Q: How does a binder grip a surface where aromatic rings lie among acidic side chains and exposed loop backbone? That is the problem at this site on YrdA, an uncharacterized Bacillus subtilis protein.

The target sequence is: MFQTLDHFLKSWEFEADATQKLLNSLTDESLKQEITSQNWTLGRIAWHTVAAIGIITSNTDLTFQAPAEDYPVPTSAQFIADSYHQASNAFVQALKTQWTDHTLQERINFIGQQMPNGSLLMFLIQHQNHHRGQMTVLMRQAGLTVPGIYGPAKEEWAKFGLEAPKM

The starting nanobody is: EVQLVESGGGLVQPGGSLTLSCAASGSTFSTFAMAWYRQAPGKKRELVAGINPKGGTDYMDSVKGRFTISRDNAKNSVYLQMNSLRAEDTAVYYCAAHGVDYNSGGRPTSYWGQGTLVTVSS

This is the structural model for those sequences.
């Protein structure tokens, strides 16, 4: 659980940048990529990741303008990426103006569980990370270059004078 | 809160053009994704075109190249230019604003106009 708002905001800056980098790499064609017709497409996962900022935080008293999940999965990758940038910026501004460190200790009901706001913010990061993992697999299946997030991408190892790890 | 009023519907011949307008009232138009939907008799409502606050656009496949969505944040208005109209474009067209407004109980909120009828008929 986050104890100070500043610590969350620093963590969110890194995590949101990571998500934004993946979304910026999508193409309109790649959005159709799926494992099976019974699973979410890359576009569906990407759009859910955008909408999740508002969905998850709607369990709190925080207010900000963000894309609604009832908007159909866009066919434009740029539309999805722009929507994430807007949602993340609005969320950050809302935190800075509406919450304090004390607010992180206040308890809310999330899916039938009582938890502090600081724990909900951790869940938001974990949820974003979970869906980024799904996206990177589908992006590689769609033939996209996937940027490095928590470590060098295959193509980035040479920049450090190293060989990529063997598969 | 956002109120939306559509205008510009009417009867037009196949191959013709029509411009739909949607006037928004409320304090946050410039931060909402705006969209046009349509509903033909006996069919589900479907997204026709959307435009995000930065001006990026999204179109259903059947209207790409024929329809153009635009917005004017200074006038709180969104437009749908419809060219090369076909009989299958006949529907009630709805303007929508998509956003999250937590002042209304903390759920994402979409606002809808009343609709304007477009009939493409010889």
């Amino acid at each position: 659980m986050f104890q100070t708002l500043d610590h969350f905001l620093k963590s969110w800056e890194f995590e949101a940048d990571a998500t934004q980098k993946l979304l910026n790499s999508l193409t309109d064609e790649s959005l159709k990529q799926e494992i099976t017709s019974q699973n979410w497409t890359l576009g569906r996962i990407a759009w859910h990741t955008v909408a999740a900022i508002g969905i998850i935080t709607s369990n709190t008293d925080l207010t900000f303008q963000a894309p609604a999940e009832d908007y159909p999965v866009p066919t434009s990758a740029q539309f999805i990426a722009d929507s994430y940038h807007q949602a993340s910026n609005a969320f950050v501004q809302a935190l800075k103006t509406q919450w304090t460190d004390h607010t992180l200790q206040e308890r809310i009901n999330f899916i039938g569980q009582q938890m502090p706001n600081g724990s909900l913010l951790m869940f938001l990061i974990q949820h974003q990370n979970h869906h980024r993992g799904q996206m990177t697999v589908l992006m590689r299946q769609a033939g996209l270059t996937v940027p490095g997030i928590y470590g060098p991408a295959k193509e980035e190892w040479a920049k450090f004078g190293l060989e990529a790890p063997k598969m | 809160e956002v109120q939306l009023v559509e205008s510009g519907g009417g009867l037009v011949q196949p191959g013709g053009s029509l411009t739909l307008s949607c006037a928004a009232s409320g304090s946050t138009f410039s931060t909402f994704a705006m969209a046009w939907y349509r509903q033909a008799p006996g069919k589900k409502r479907e997204l026709v075109a959307g435009i995000n606050p930065k001006g990026g656009t999204d179109y259903m496949d059947s209207v790409k190249g024929r329809f153009t969505i635009s917005r004017d944040n200074a006038k709180n208005s969104v437009y749908l230019q419809m060219n090369s109209l076909r009989a299958e474009d006949t529907a009630v067209y709805y303007c929508a604003a998509h956003g999250v407004d937590y002042n209304s109980g903390g759920r994402p909120t979409s606002y809808w106009g009343q609709g304007t009828l477009v009939t493409v008929s010889s």

A: It has to cover the rings while satisfying the polar groups around them. All structures and binding outcomes here are computed, not measured. Numbering is sequential along each chain, with no antibody scheme.

Q: What is the predicted effect of N52L + T109E on binding?

A: Neutral, so the start remains the running best. In CDR2, L52 extends asparagine's contact with target F79 to D82, S83 and Q86, though neighbouring contacts rearrange. CDR3 position 109 has no stable partner either way.

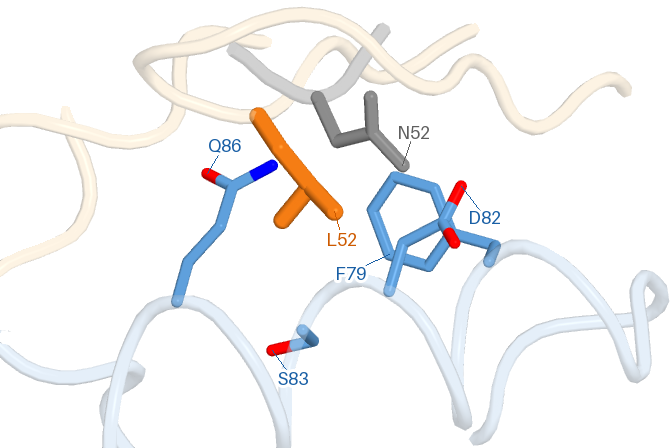
N52L beside target F79, D82, S83 and Q86, with the old side chain gray, the new orange and the target blue. Each close-up shows one of several predicted models, with close polar atoms joined by dashes; a bond that most other predictions lack is treated as absent in the text.

Q: Is A35S + D58T expected to keep, gain or lose binding?

A: Likely to lose it heavily. A35 in CDR1 only grazes target Y71, but D58 in CDR2 hydrogen-bonds to target Y71 and T75. Threonine probably cannot sustain that network, although the mutant has no reliable placement to inspect.

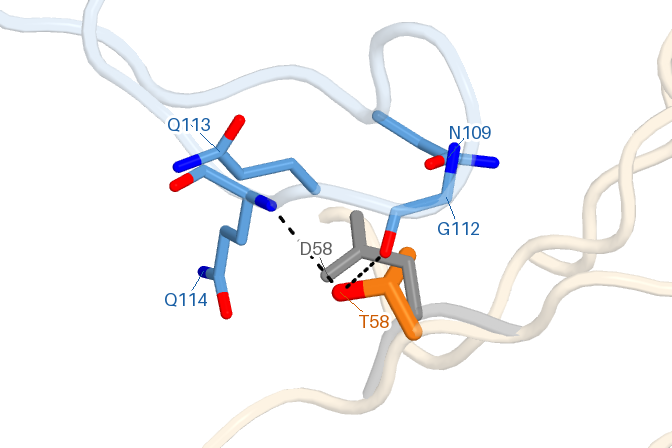
D58T, with the old binder overlaid on the new pose, near target N109, G112, Q113 and Q114.

Q: Quick check on V100F + R107Q in CDR3: gain, loss or wash?

A: A predicted loss. F100 reaches target G54 and S58 but drops valine's backbone bond to Q65, while Q107 gives up a faint touch on target S58. Binder D58 also loses its bond to target Y71.

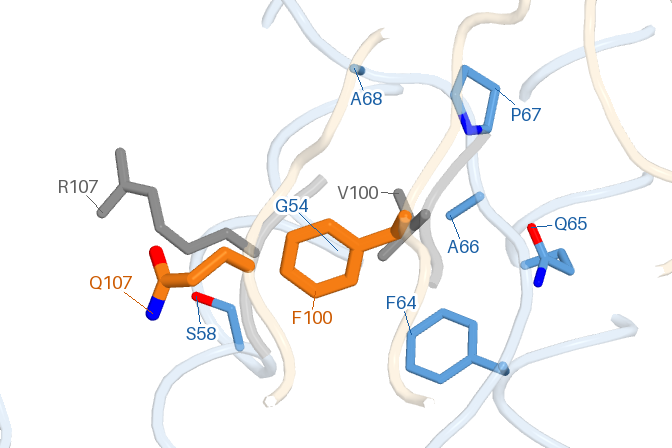
V100F + R107Q with target G54, S58, Q65 and A66.

Q: Does D58T + G99M improve predicted recognition?

A: No, it worsens sharply, with no dependable pose. G99 in CDR3 skims target Q65, A66 and A68, where methionine may not fit. Losing the D58 carboxylate is again a suspect.

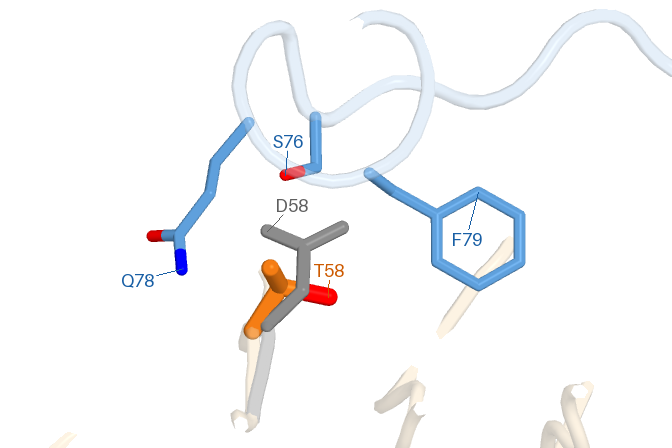
D58T near target S76, Q78 and F79, with the old binder superposed on the new pose.

Q: Does N52L + N103G tighten or loosen the modelled complex?

A: It tightens it, becoming the running best. L52 again spreads along the target helix from F79 to Q86, and the binder backbone at K54 and G55 bonds to target Q86. CDR3 position 103 has no lasting contact before or after, so contacts don't explain why this pairing beats the earlier one.

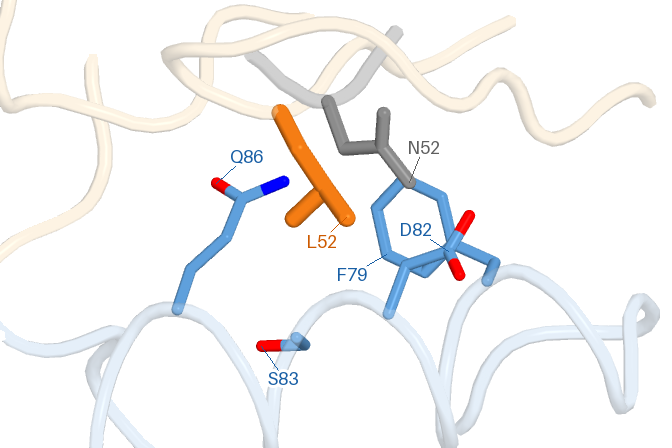
N52L against target F79, D82, S83 and Q86.

Q: Would you expect K54N + G106L to destabilise the complex?

A: Yes, it is likely much less stable. In CDR2, N54 still bonds to target Q86, but L52 loses part of its helix contact. In CDR3, L106 lies against target D61 and T63, where glycine only brushed S58; the added bulk may displace the binder.

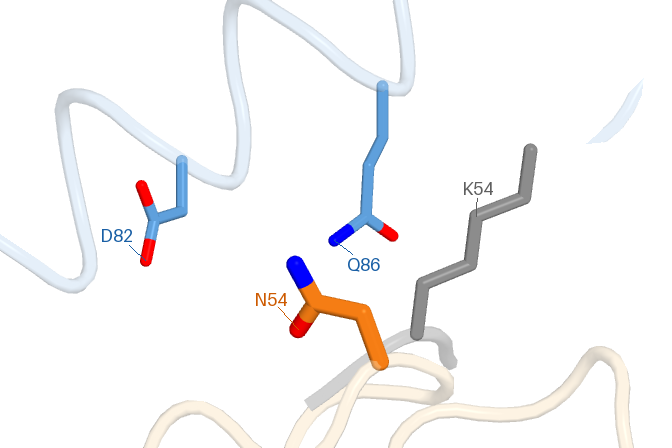
K54N with target D82 and Q86.

Q: What is the predicted effect of G50Y + D58Y, both in CDR2?

A: Strongly negative, and the pose is uncertain. G50 sits lightly against target Y71 and F79, perhaps leaving no room for a ring, and Y58 removes the carboxylate that bonds to target Y71, T75 and S76.

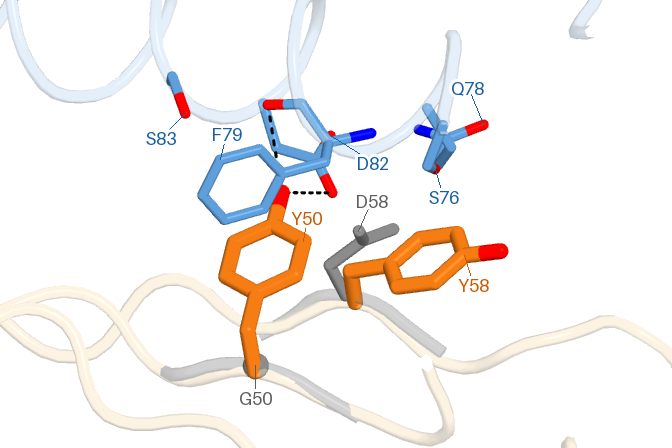
G50Y + D58Y near target S76, F79 and D82, with the old binder overlaid on the new pose.

Q: Should L52D + Y102Q keep, gain or lose binding?

A: It is likely to lose a great deal, and no trustworthy pose emerges. Aspartate replaces a leucine lying against target F79 and D82, plausibly setting acid against acid. The CDR3 ring resting on target T63 goes too.

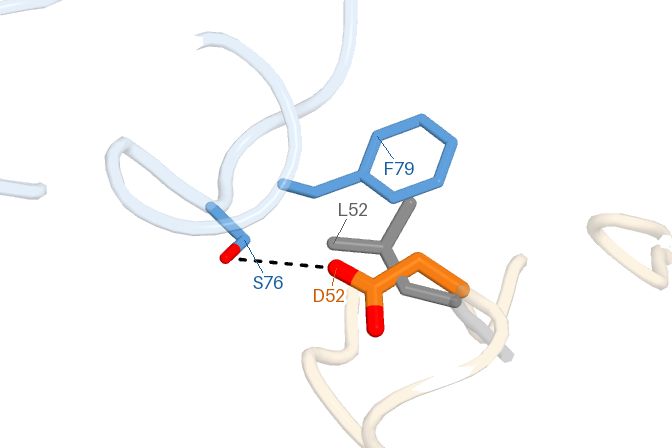
L52D near target S76 and F79, with the old binder superposed on the new pose.

Q: L52D + D58L: gain, loss or wash?

A: A large predicted loss, again without a settled pose. The swap preserves CDR2's net charge, which suggests that placement matters: leucine by target F79 and D82, aspartate by the hydrogen-bond donors of target T75 and S76.

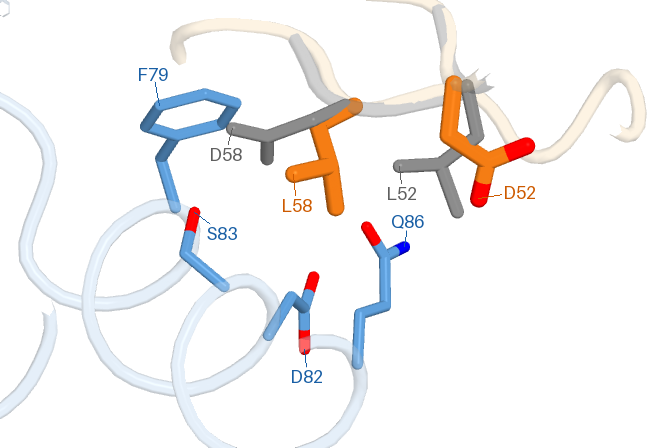
L52D + D58L near target F79, D82, S83 and Q86, with the old binder laid over the new pose.

Q: Does K54S + H98Y improve recognition?

A: No, predicted recognition worsens. S54 nearly lets go of target Q86. In CDR3, Y98 lies against target A68, D70 and Y71 but lacks histidine's hydrogen bond to D70. Either replacement could be responsible.

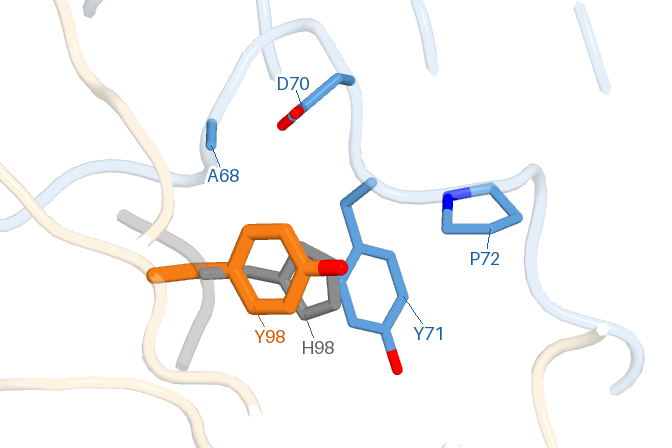
H98Y among target A68, D70, Y71 and P72.

Q: Does P53S + V100T tighten or loosen the modelled complex?

A: Neither, appreciably. Two glancing contacts become hydrogen bonds: S53 in CDR2 to target Q86, and the T100 backbone to target Q65. Bonds lost elsewhere to target Q86 and Y71 may offset them.

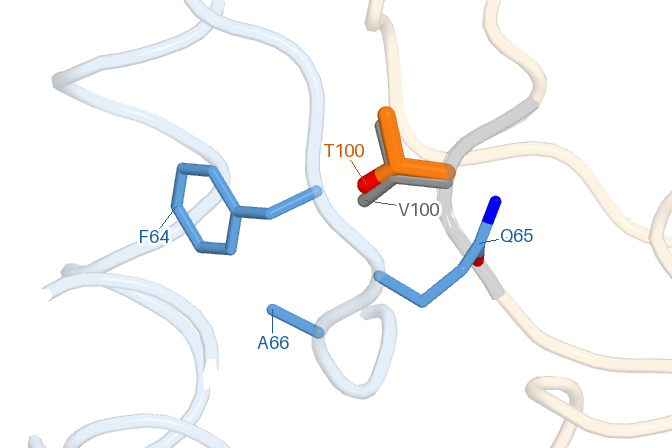
V100T beside target F64, Q65 and A66.

Q: Would Y59N + H98K destabilise the complex?

A: Yes, that is the prediction. N59 in CDR2 retains the backbone bond to target T75. K98 forms a salt bridge with target D70 but gives up histidine's contact with Y71, so charge may be a poor substitute for covering that ring.

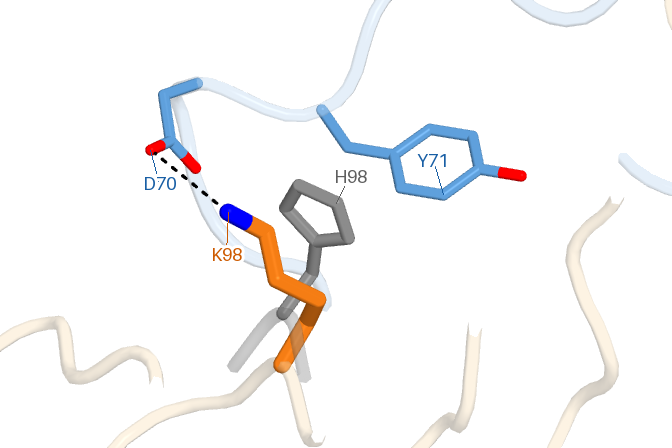
H98K with target D70 and Y71.

Q: What is the computed effect of K54G + S110T?

A: Neutral. G54 surrenders most of lysine's contact with target Q86, while T110 in CDR3 keeps serine's hydroxyl and its bond to target D70. The lysine appears dispensable here.

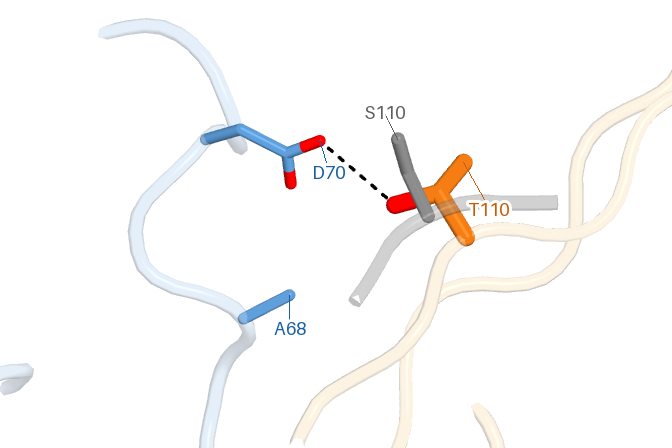
S110T near target A68 and D70.

Q: Is G56T + H98Y expected to keep, gain or lose binding?

A: Likely to gain greatly, and it becomes the running best. Where glycine hardly reached, T56 in CDR2 nestles against target Q78, F79 and D82 and hydrogen-bonds to D82. Y98 keeps target Y71 but loses the D70 bond. Since H98Y fared worse alongside K54S, T56 is the likelier contributor, but the pose shifts and neither replacement is isolated.

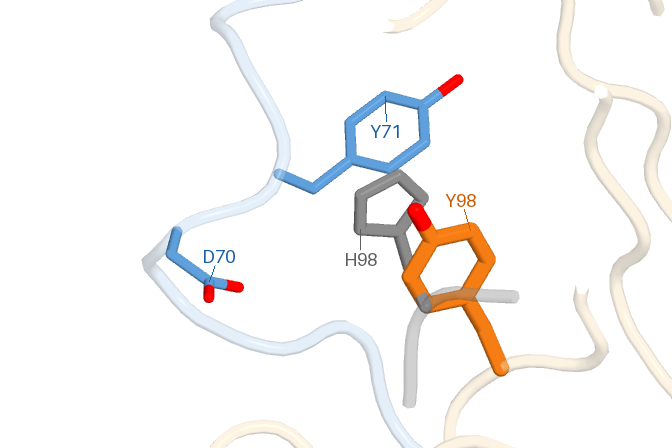
H98Y beside target D70 and Y71.

Q: Quick check on T31H + V100Y: gain, loss or wash?

A: A predicted wash. H31 in CDR1 loses the backbone bond to target Q86, while Y100 bonds to target S58, replacing valine's marginal contacts. The changes may cancel.

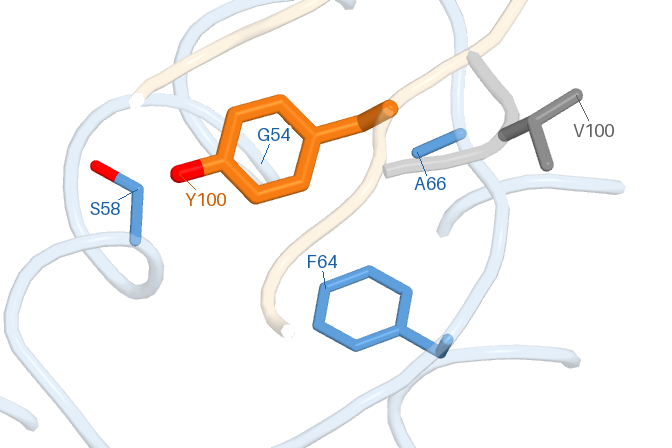
V100Y near target G54, S58, F64 and A66, with the old binder overlaid on the new pose.

Q: Does V100G + S110T improve recognition?

A: Yes, predicted recognition improves, making this the running best. G100, like valine, hardly meets the target, and T110 only edges toward target D70. However, binder D101 gains target F64, and binder Y102 bonds to the target backbone at P67 and E69. Glycine's flexibility may let CDR3 settle differently, though T110 could contribute.

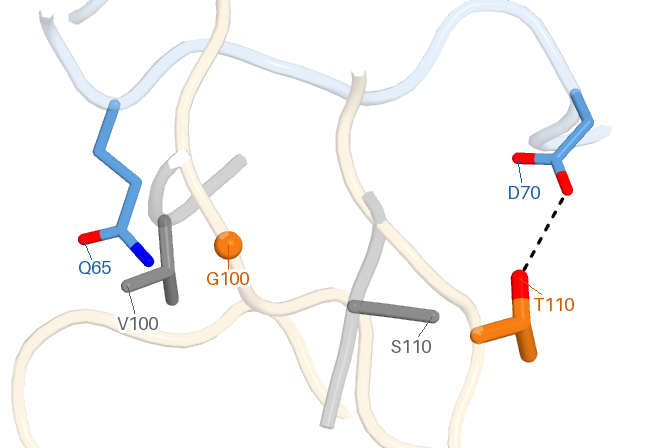
V100G + S110T with target Q65 and D70.

Q: Does Y102N + S104Q tighten or loosen the modelled complex?

A: Neither. N102 trades tyrosine's bonds to target P67 and E69 for one to target T57, staying against F64 and A66. Q104, also in CDR3, loses backbone pairing with target S58 and T60. New contacts elsewhere may compensate.

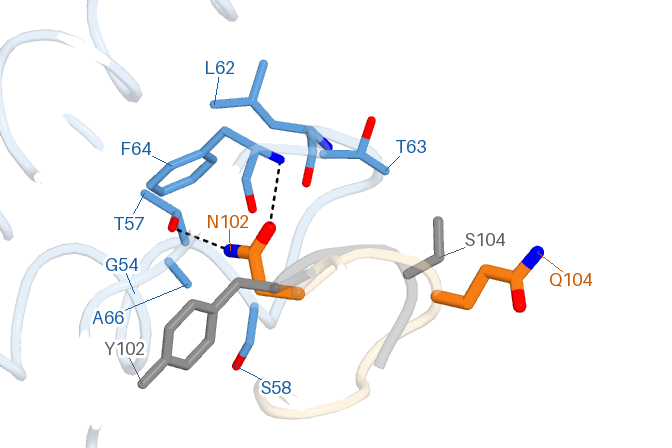
Y102N + S104Q among target T57, S58, F64 and A66.

Q: Would you expect Y98Q + G103S to destabilise the complex?

A: No, stability likely stays about the same. Q98 exchanges contact with target Y71 for a hydrogen bond to D70, perhaps an even trade. S103 skims the target just as glycine does.

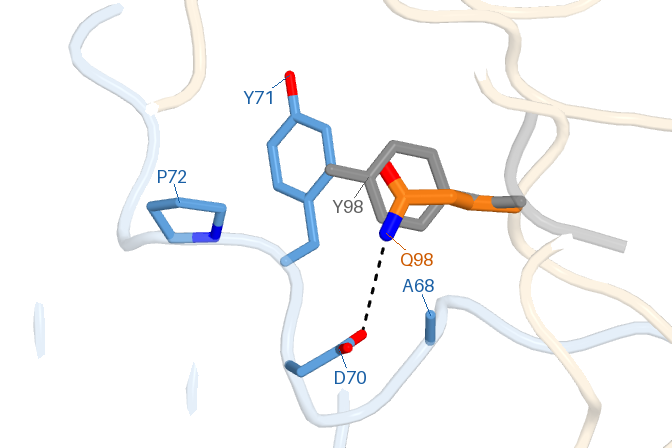
Y98Q with target A68, D70, Y71 and P72.

Q: What is the predicted effect of K54N + Y98M?

A: Neutral. N54 bonds to target D82, where lysine only grazed H85. M98 loses target A68 but still covers Y71, suggesting that this contact needs no aromatic partner.

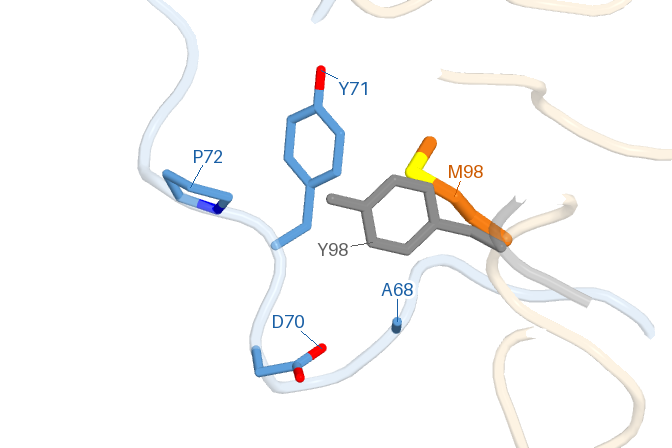
Y98M with target A68, D70, Y71 and P72.

Q: Which design comes out best overall?

A: The one carrying N52L + G56T + H98Y + V100G + N103G + S110T. It is predicted to bind far better than the start, with a confidently modelled interface.

Its sequence is: EVQLVESGGGLVQPGGSLTLSCAASGSTFSTFAMAWYRQAPGKKRELVAGILPKGTTDYMDSVKGRFTISRDNAKNSVYLQMNSLRAEDTAVYYCAAYGGDYGSGGRPTTYWGQGTLVTVSS

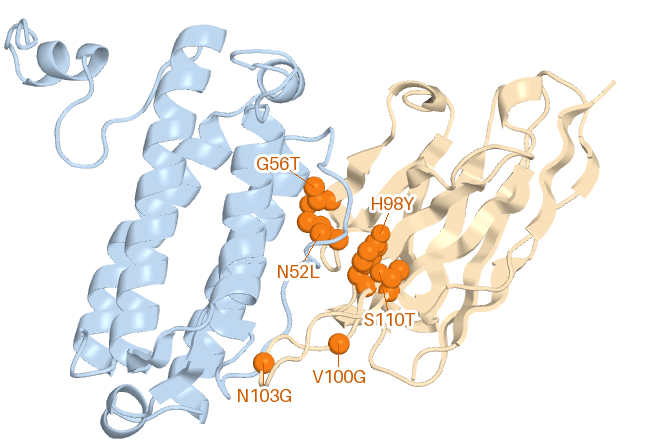
The whole final complex, with the target pale blue, the binder pale orange and side chains that differ from the start as orange spheres.

Q: What does this target want from a binder?

A: The predictions favor a CDR2 with aspartate at 58, bonding to target Y71, T75 and S76. Beside it, leucine at 52 and threonine at 56 cover target F79, with threonine also offering a hydroxyl to D82. Framework L47 rests on target Y71 and P72, and CDR1 meets target Q65.

In CDR3, they favor glycine at 100 together with threonine at 110, in a loop where Y102, S104 and G105 pair with target backbone and R107 forms a salt bridge with target E69. Binder position 98 accepts tyrosine, glutamine or methionine, and 102 tolerates asparagine.

They argue against replacing binder D58 or putting an acid at 52, and more tentatively against lysine at 98 or bulk at glycines 50, 99 and 106. Every mutant carries two replacements, so each single-position preference remains an inference.